Nanobody edits against a DUF7674 domain-containing protein

The target is a DUF7674 domain-containing protein from Actinomadura: MQEIGDVDALKERLWHEFPEARAGIEELERREREFFLEYGEALFVGVYDYISEIFWWEVFEPALRRGDDGLIDRCARFVEVLLGSSSELIREAVDIRVVSHLERWPVVLGFAGPRLHAKLVP

The starting nanobody, numbered sequentially along its chain: QVQLVESGGGSVQAGGSLRLSCVASGDTGSINVMGWFRQAPGKEREGVAALSTGSGATYYADSVKGRFTVSLDNAKNTVYLQMNSLKPEDTALYYCAANVYGAFPSLNRGSYDYWGQGTQVTVSA

Backbone model:
């Protein structure tokens, strides 16, 4: 299993593992190109932006809201991968932008792997 | 630590204008994005406008495009929301927010780390 260690690996894994995220990724990247064309400067979209705007707001939160257990399971497995990253930035981002929300979703405990479970039940 | 204080709210007639201010203090160098949100009674807090402090890039909710303008005065650590052509539907408690991690001028409230206490805007018919 390939570790997710930087923003490029994160983007590729989101695209590959979550067809549900593809429209959101394309829109975010369209907005990046639009800003560059309009302002002549790069909008520096990074790990926090992909985890928050794409993974949480486009995939995991909607899955929780509609009770899509299959997708919830895949998202919880993805969180396990992110919590095991060698990158402190990736571990921090998933903690701050995903795990922090999950306290209001007790259903996630039934899908949680060891790292996520330890965060939710300390 | 970042502290945010909004001001400039009030009551106006429909068609009028207001200018909101948000003064940031503390670790203001860590702020990458400033956002304006609003919450009407019984509704979820919704994004209105956001500005990247580095690039100056802005983004607006469709409901306010062409009427509201967000801007930044770096020297005063102050972000403004100029609200023109106000409608009764704009009535809400308006919040300033700061994102110290991401760079995207997001309208998602969960992307923001620090919040002000809010300033009330009331637009009468």
């Amino acid at each position: 299993m390939q570790e997710i260690g930087d923003v490029d690996a994160l983007k590729e894994r989101l695209w590959h593992e979550f067809p549900e995220a593809r429209a959101g990724i394309e829109e975010l990247e369209r907005r990046e190109r639009e800003f560059f064309l309009e302002y002549g400067e790069a909008l520096f979209v990074g790990v926090y932006d992909y985890i928050s705007e794409i993974f949480w707001w486009e995939v995991f939160e909607p899955a929780l809201r509609r009770g899509d257990d299959g997708l919830i399971d895949r998202c919880a497995r993805f969180v396990e991968v992110l919590l095991g990253s060698s990158s402190e930035l990736i571990r921090e981002a998933v903690d701050i932008r995903v795990v922090s929300h999950l306290e209001r979703w007790p259903v996630v405990l039934g899908f949680a792997g060891p790292r996520l479970h330890a965060k939710l039940v300390p | 630590q970042v502290q945010l204080v909004e001001s400039g709210g009030g009551s106006v007639q429909a068609g009028g204008s207001l200018r909101l201010s948000c003064v940031a203090s503390g670790d203001t160098g860590s702020i990458n994005v400033m956002g304006w949100f609003r919450q009407a009674p019984g509704k979820e807090r919704e994004g209105v406008a956001a500005l990247s402090t580095g690039s100056g890039a802005t983004y607006y909710a469709d409901s306010v495009k062409g009427r509201f303008t967000v801007s930044l005065d770096n020297a005063k650590n102050t972000v403004y929301l100029q609200m023109n052509s106000l409608k009764p539907e704009d009535t809400a408690l308006y919040y300033c927010a700061a994102n110290v991690y991401g760079a995207f001028p997001s309208l998602n409230r969960g992307s923001y780390d620090y919040w002000g206490q809010g300033t009330q805007v009331t637009v009468s018919a």

All structures and effects on binding here are computed predictions, not measurements.

1. Q: Suppose T58R+N108H is introduced into the binder. What happens to predicted binding? A: It improves. In CDR2, R58 rests against target Y39, which T58 only grazes. In CDR3, H108 keeps the contact with target W57 but gives up the hydrogen bond to E53, while binder S111 gains one to W57. Arginine and histidine both suit aromatic neighbours, so either may help. This becomes the parent sequence, the best so far and the base for further edits.

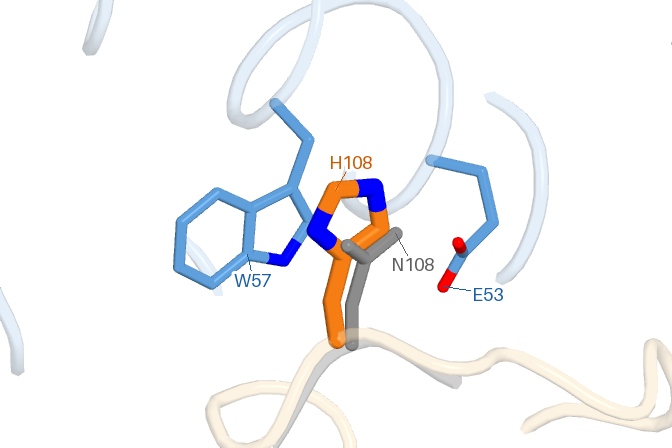
N108H beside target E53 and W57, with the old side chain gray, the new one orange and target residues blue. Only one of the repeated predictions is pictured each time, with dashes for its possible hydrogen bonds; only those that persist from model to model count as bonds in the text.

2. Q: What is the predicted effect of G56F+G102D on binding? A: Negative. F56 in CDR2 makes no more of target Y39 than glycine does. D102 in CDR3 presses a negative charge against target D49, and repulsion may explain why binder A103 and N99 lose their hydrogen bonds to target D49 and R97. The parent sequence stays.

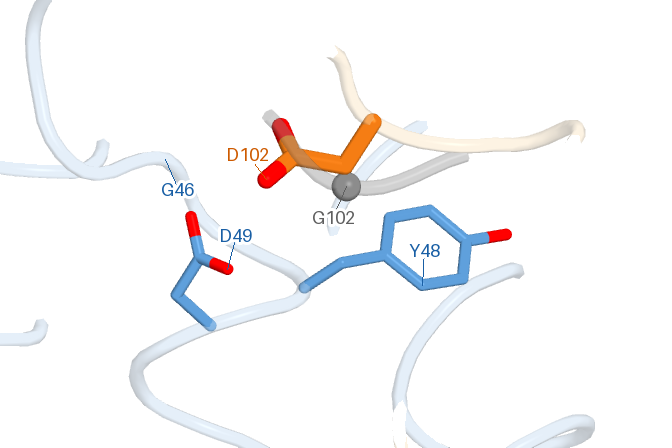
G102D with target G46, Y48 and D49.

3. Q: Does F104N+D113G make the binder bind better? A: No, predicted binding is far worse. In CDR3, F104 lies against target L28, R31, L43, D49 and E53. The smaller, polar N104 hydrogen-bonds to R31 but lets go of L43 and E53. G113, in the same loop, cannot keep the salt bridge to target R97. Either loss could be costly, and both edits are dropped.

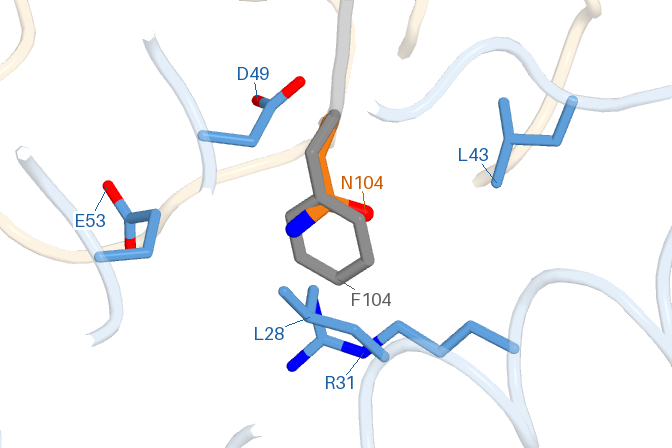
F104N with target L28, R31, L43, D49 and E53.

4. Q: Suppose the binder carries S55R+D113F. What happens? A: Predicted binding weakens greatly, and the model cannot place the binder reliably. S55 in CDR2 only skims the target loop at E41 to L43, so it has little to lose. F113 removes the charge that pairs with target R97, a likelier cause, though the bulk of R55 could also matter.

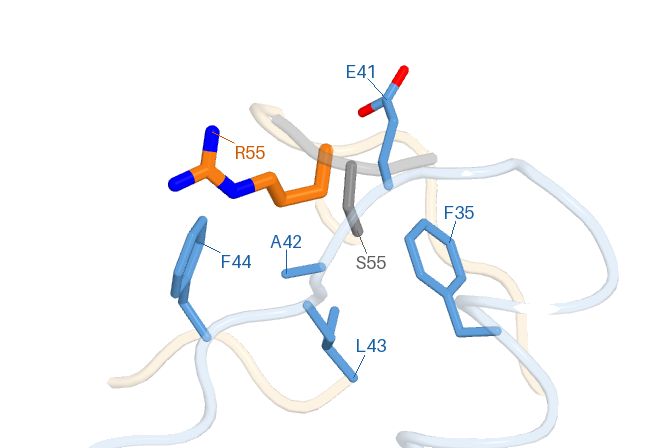
S55R with target F35, E41, A42, L43 and F44.

5. Q: How does R58N+F104N affect predicted binding? A: Very negatively. N58 loses touch with target Y39, and N104 retains only D49 from the broad target patch that phenylalanine covers. Binder D113 is intact this time, which strengthens the suspicion that the ring at 104 matters, although R58N may share the blame.

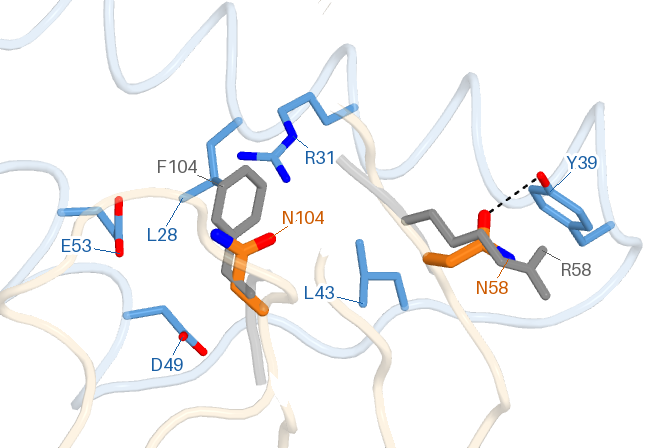
F104N and R58N with target L28, R31, Y39, L43, D49 and E53.

6. Q: Is Y101H+D113P expected to improve binding? A: No, it is far worse, with no dependable modelled complex. Y101 in CDR3 normally leans on target Y48 and I96, which may need a larger, more hydrophobic ring than histidine. Proline at 113 removes the partner for target R97 and restricts the backbone.

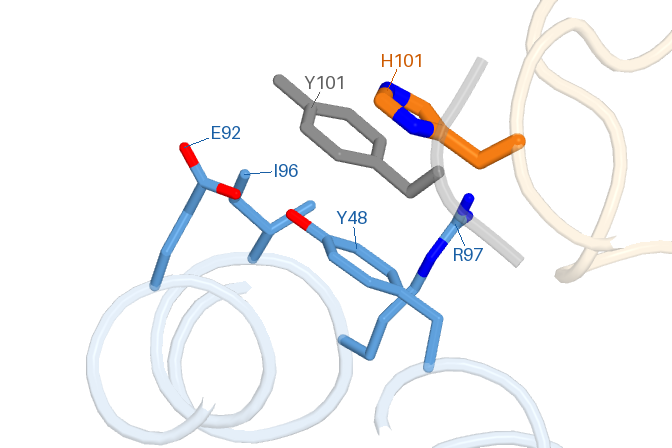
Y101H with target Y48, E92, I96 and R97.

7. Q: Suppose A103H+H108I is introduced. How does binding respond? A: It probably weakens. H103 in CDR3 loses the backbone hydrogen bond that alanine makes to target D49, and I108 sits against target E53 instead of W57. Binder F104 and S111 also lose hydrogen bonds, to target D49 and S52. Some packing appears elsewhere, but bulk at 103 may shift the loop, and isoleucine offers an acid no polar partner.

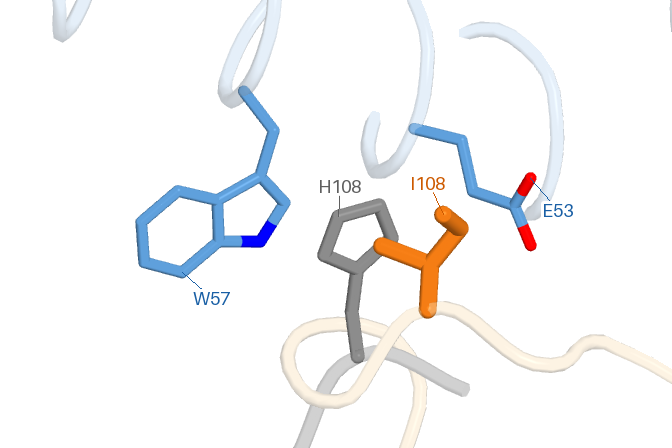
H108I with target E53 and W57.

8. Q: What is the predicted effect of A103S+G110D? A: Positive. S103 keeps the backbone bond to target D49, and its small hydroxyl adds hydrogen bonds to D49 and the backbone of F44. Also in CDR3, D110 turns a glancing contact into packing and hydrogen bonds with target W56 and H101, plus a salt bridge to R104. Binder H108 now hydrogen-bonds to target E53 and W57. These gains seem to outweigh the loss of some contacts at binder R58 and S111, and both edits join the parent sequence.

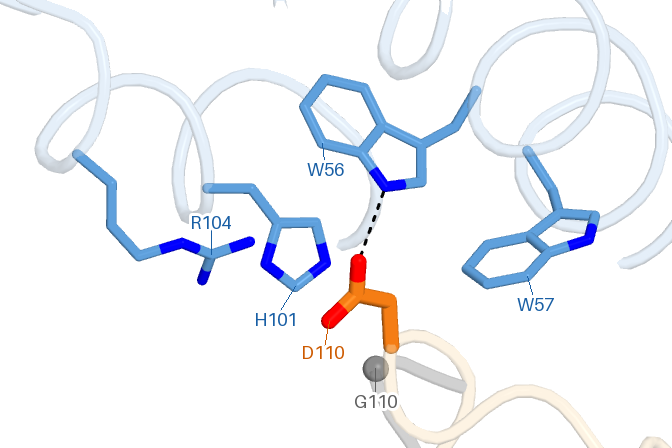
G110D with target W56, W57, H101 and R104.

9. Q: Does N99D+F104R strengthen binding? A: No, predicted binding falls steeply, and the binder's placement becomes uncertain. N99 in CDR3 hydrogen-bonds to target R97, which aspartate could in principle also do. Arginine at 104, however, puts a positive charge where a ring lies against target L28, R31 and F35, making it the more plausible culprit.

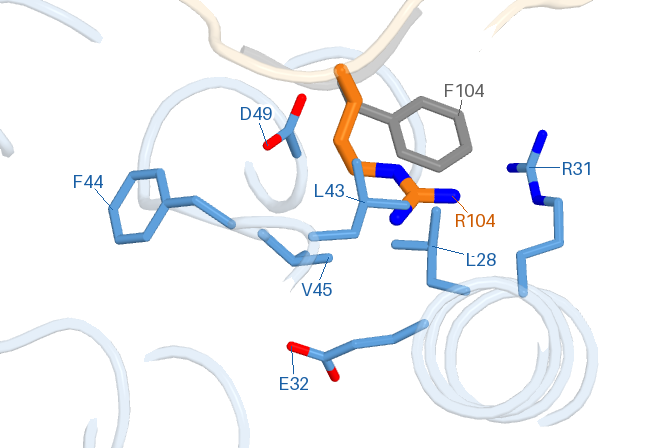
F104R with target L28, R31, E32, L43, F44, V45 and D49.

10. Q: Suppose the binder gets G102R+F104W. What is expected? A: Much weaker binding, without a trustworthy modelled pose. G102 lies close to target Y48 and D49, and F104 is already surrounded by target side chains. Both replacements are larger, so crowding is a reasonable guess, even though tryptophan is aromatic and arginine complements D49 in charge.

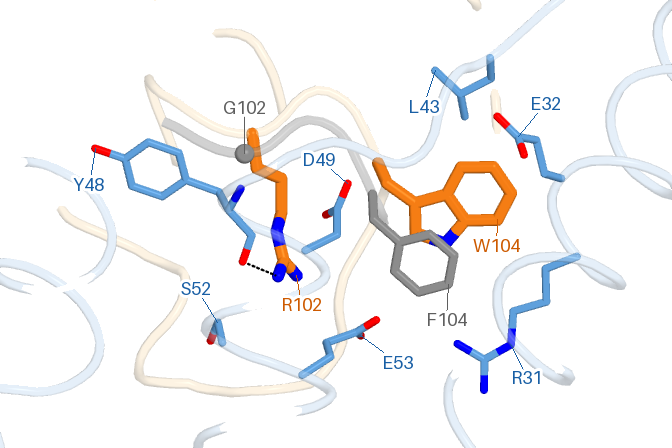
F104W and G102R with target R31, E32, L43, Y48, D49, S52 and E53.

11. Q: What does R109K+D110L do to predicted binding? A: It lowers it sharply. R109 in CDR3 sits near the like charge of target R65, while K109 makes no lasting contact. L110 touches target W57 and H101 but forfeits the hydrogen bonds to W56 and H101 and the salt bridge to R104. Binder framework residue E44 also loses its salt bridge to target R65. Hydrophobic contact seems a poor substitute for these polar links.

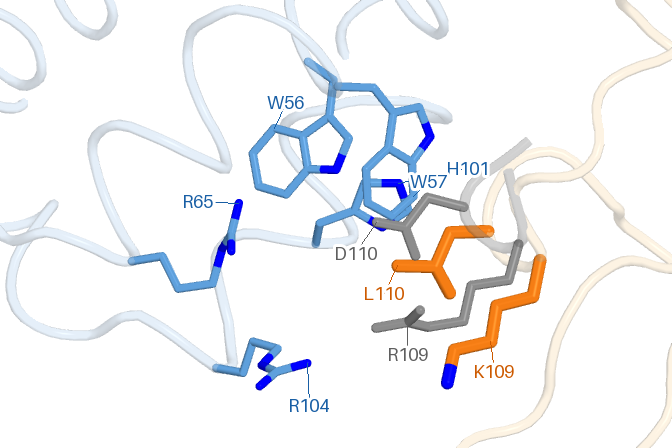
D110L and R109K with target W56, W57, R65, H101 and R104.

12. Q: Does Y59T+D113L help binding? A: No, the prediction is far worse and settles on no reliable arrangement. Y59 in CDR2 hydrogen-bonds to target R31 and lies against R31 and F35, a reach threonine probably lacks. Leucine at 113 cannot form the salt bridge with target R97.

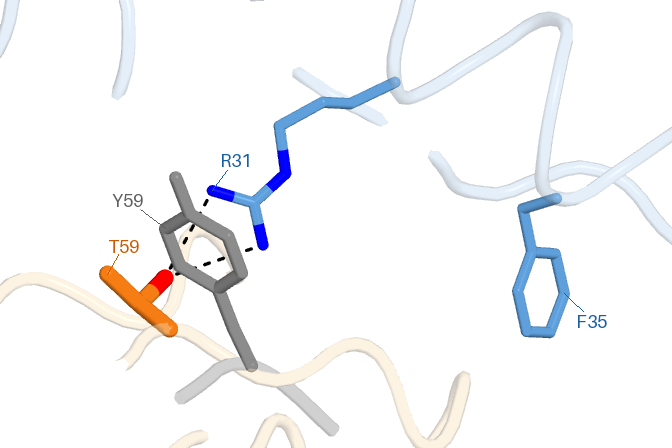
Y59T with target R31 and F35.

13. Q: Suppose D110T+D113L is introduced. What becomes of binding? A: It is predicted to weaken greatly, leaving the pose unresolved. In the parent sequence these aspartates pair with target R104 and R97 respectively. Neutralizing both probably removes much of the attraction to this basic patch.

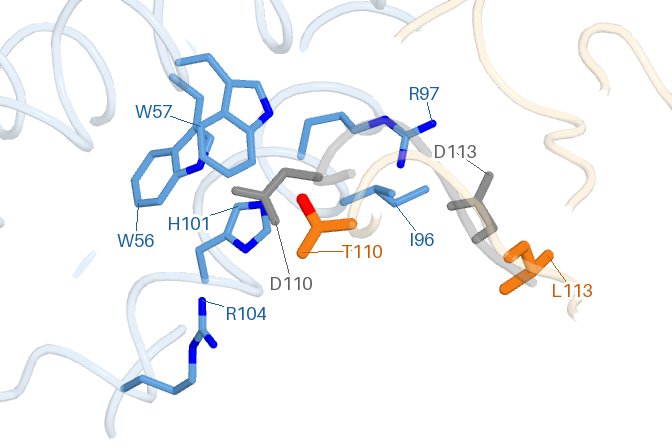
D110T and D113L with target W56, W57, I96, R97, H101 and R104.

14. Q: What is the predicted effect of Y101V+F104H? A: Strongly negative, with no convincing complex. Valine is much shorter than the tyrosine that meets target Y48 and I96. Histidine keeps a ring at 104, but a smaller, more polar one to lay against target L28, F35 and L43. Both edits likely erode packing.

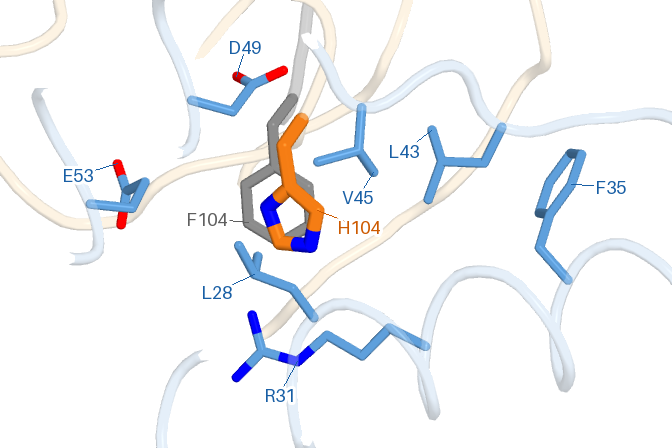
F104H with target L28, R31, F35, L43, V45, D49 and E53.

15. Q: Does G56S+H108D give tighter binding? A: No, predicted binding is far worse, and the docking is uncertain. G56 hardly reaches target Y39, though its flexibility may count. H108 hydrogen-bonds to target E53 and W57 and rests on W57, so aspartate would remove that ring and probably repel E53.

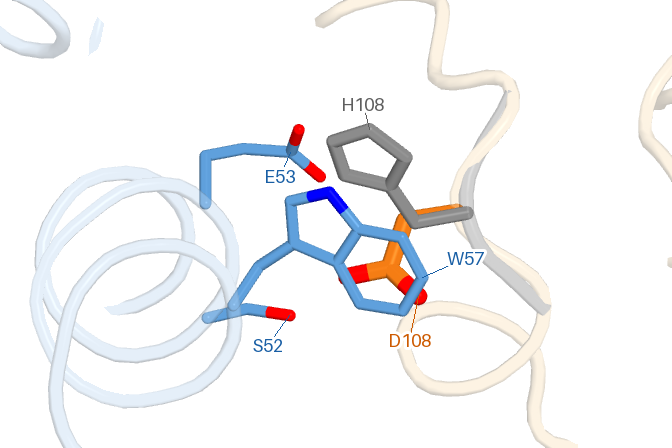
H108D with target S52, E53 and W57, the variant overlaid on the parent sequence's pose.

16. Q: Suppose the binder takes Y59G+S106I. What follows? A: Predicted binding drops heavily, and no firm pose emerges. Glycine strips away the side chain that meets target R31 and F35. Isoleucine removes the hydroxyl through which S106, in CDR3, bonds to target E53. Their separate costs are unknown.

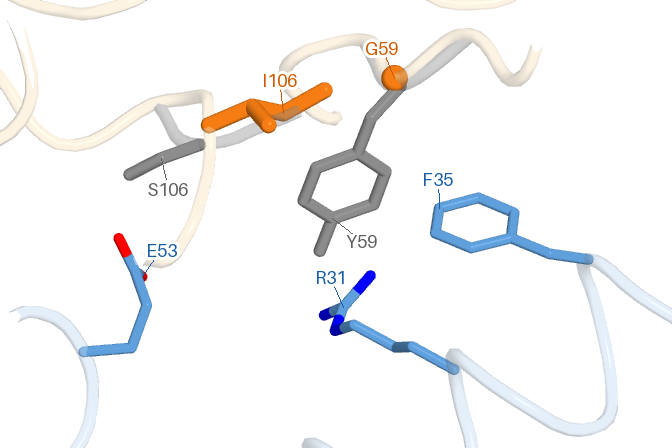
Y59G and S106I with target R31, F35 and E53, the variant overlaid on the parent sequence's pose.

17. Q: What is the effect of S52R+R58S on predicted binding? A: Positive. Binder S52 in CDR2 has no stable contact, whereas R52 reaches the target loop, lying against E41 and F44 and forming a salt bridge with E41. Binder S55 now hydrogen-bonds to E41 too. S58 gives up a backbone bond to target Y39, and binder S103 loses its side-chain hydrogen bonds. The new hold on E41 plausibly outweighs these losses, and both edits enter the parent sequence.

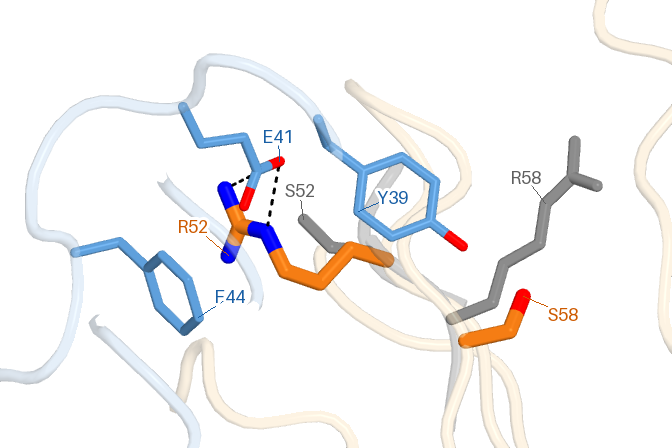
S52R and R58S with target Y39, E41 and F44.

18. Q: Does G102S+F104Y make the binder bind better? A: No, predicted binding stays about the same. S102 adds packing on target Y48 and a hydrogen bond to D49. Y104 keeps target L28, D49 and E53 and gains L43, but loses R31, F35, F44 and the backbone bond to D49. These modest substitutions seem tolerated, with gains and losses roughly cancelling. The parent sequence stays.

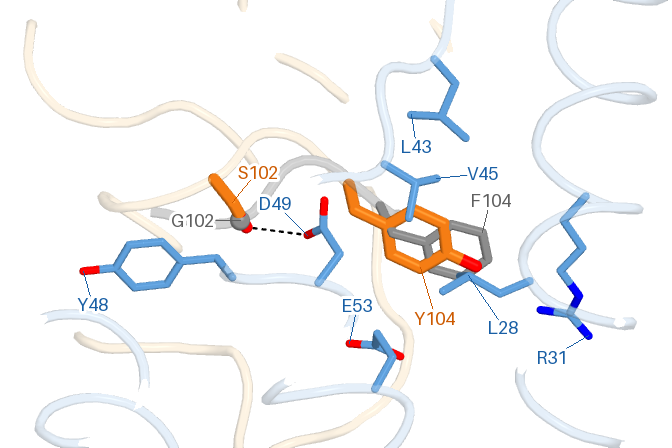
F104Y and G102S with target L28, R31, L43, V45, Y48, D49 and E53.

The best design overall comes from trial 17 and carries S52R+T58S+A103S+N108H+G110D. It has a confidently modelled interface and is predicted to bind far better than the start.

Its sequence: QVQLVESGGGSVQAGGSLRLSCVASGDTGSINVMGWFRQAPGKEREGVAALRTGSGASYYADSVKGRFTVSLDNAKNTVYLQMNSLKPEDTALYYCAANVYGSFPSLHRDSYDYWGQGTQVTVSA

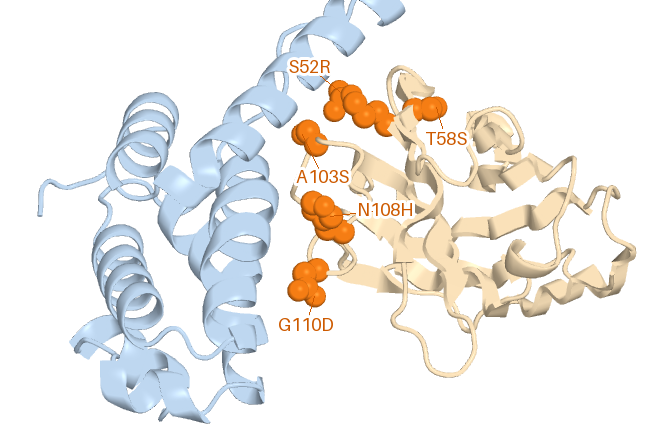
The whole final complex, with the target pale blue, the binder pale orange and side chains that differ from the start as orange spheres.

What does this target want? Since edits come in pairs, each position's preference is an inference. The predictions favor a CDR3 with phenylalanine, or perhaps tyrosine, at 104 against the target's L28 to E53 patch, and tyrosine at 101 against target Y48 and I96. They favor small residues at binder 102 and 103 beside target D49, and hydrogen-bonding S106, H108 and S111 around target E53. Binder D113 and N99 hold target R97, while D110 engages target W56 and H101. In CDR2, they favor arginine at 52 for target E41 and tyrosine at 59 for target R31.

The predictions argue against removing the acids at binder 110 and 113, placing acids next to target D49 or E53, adding bulk at binder 102 to 104, and replacing the contacting aromatics with smaller or charged side chains.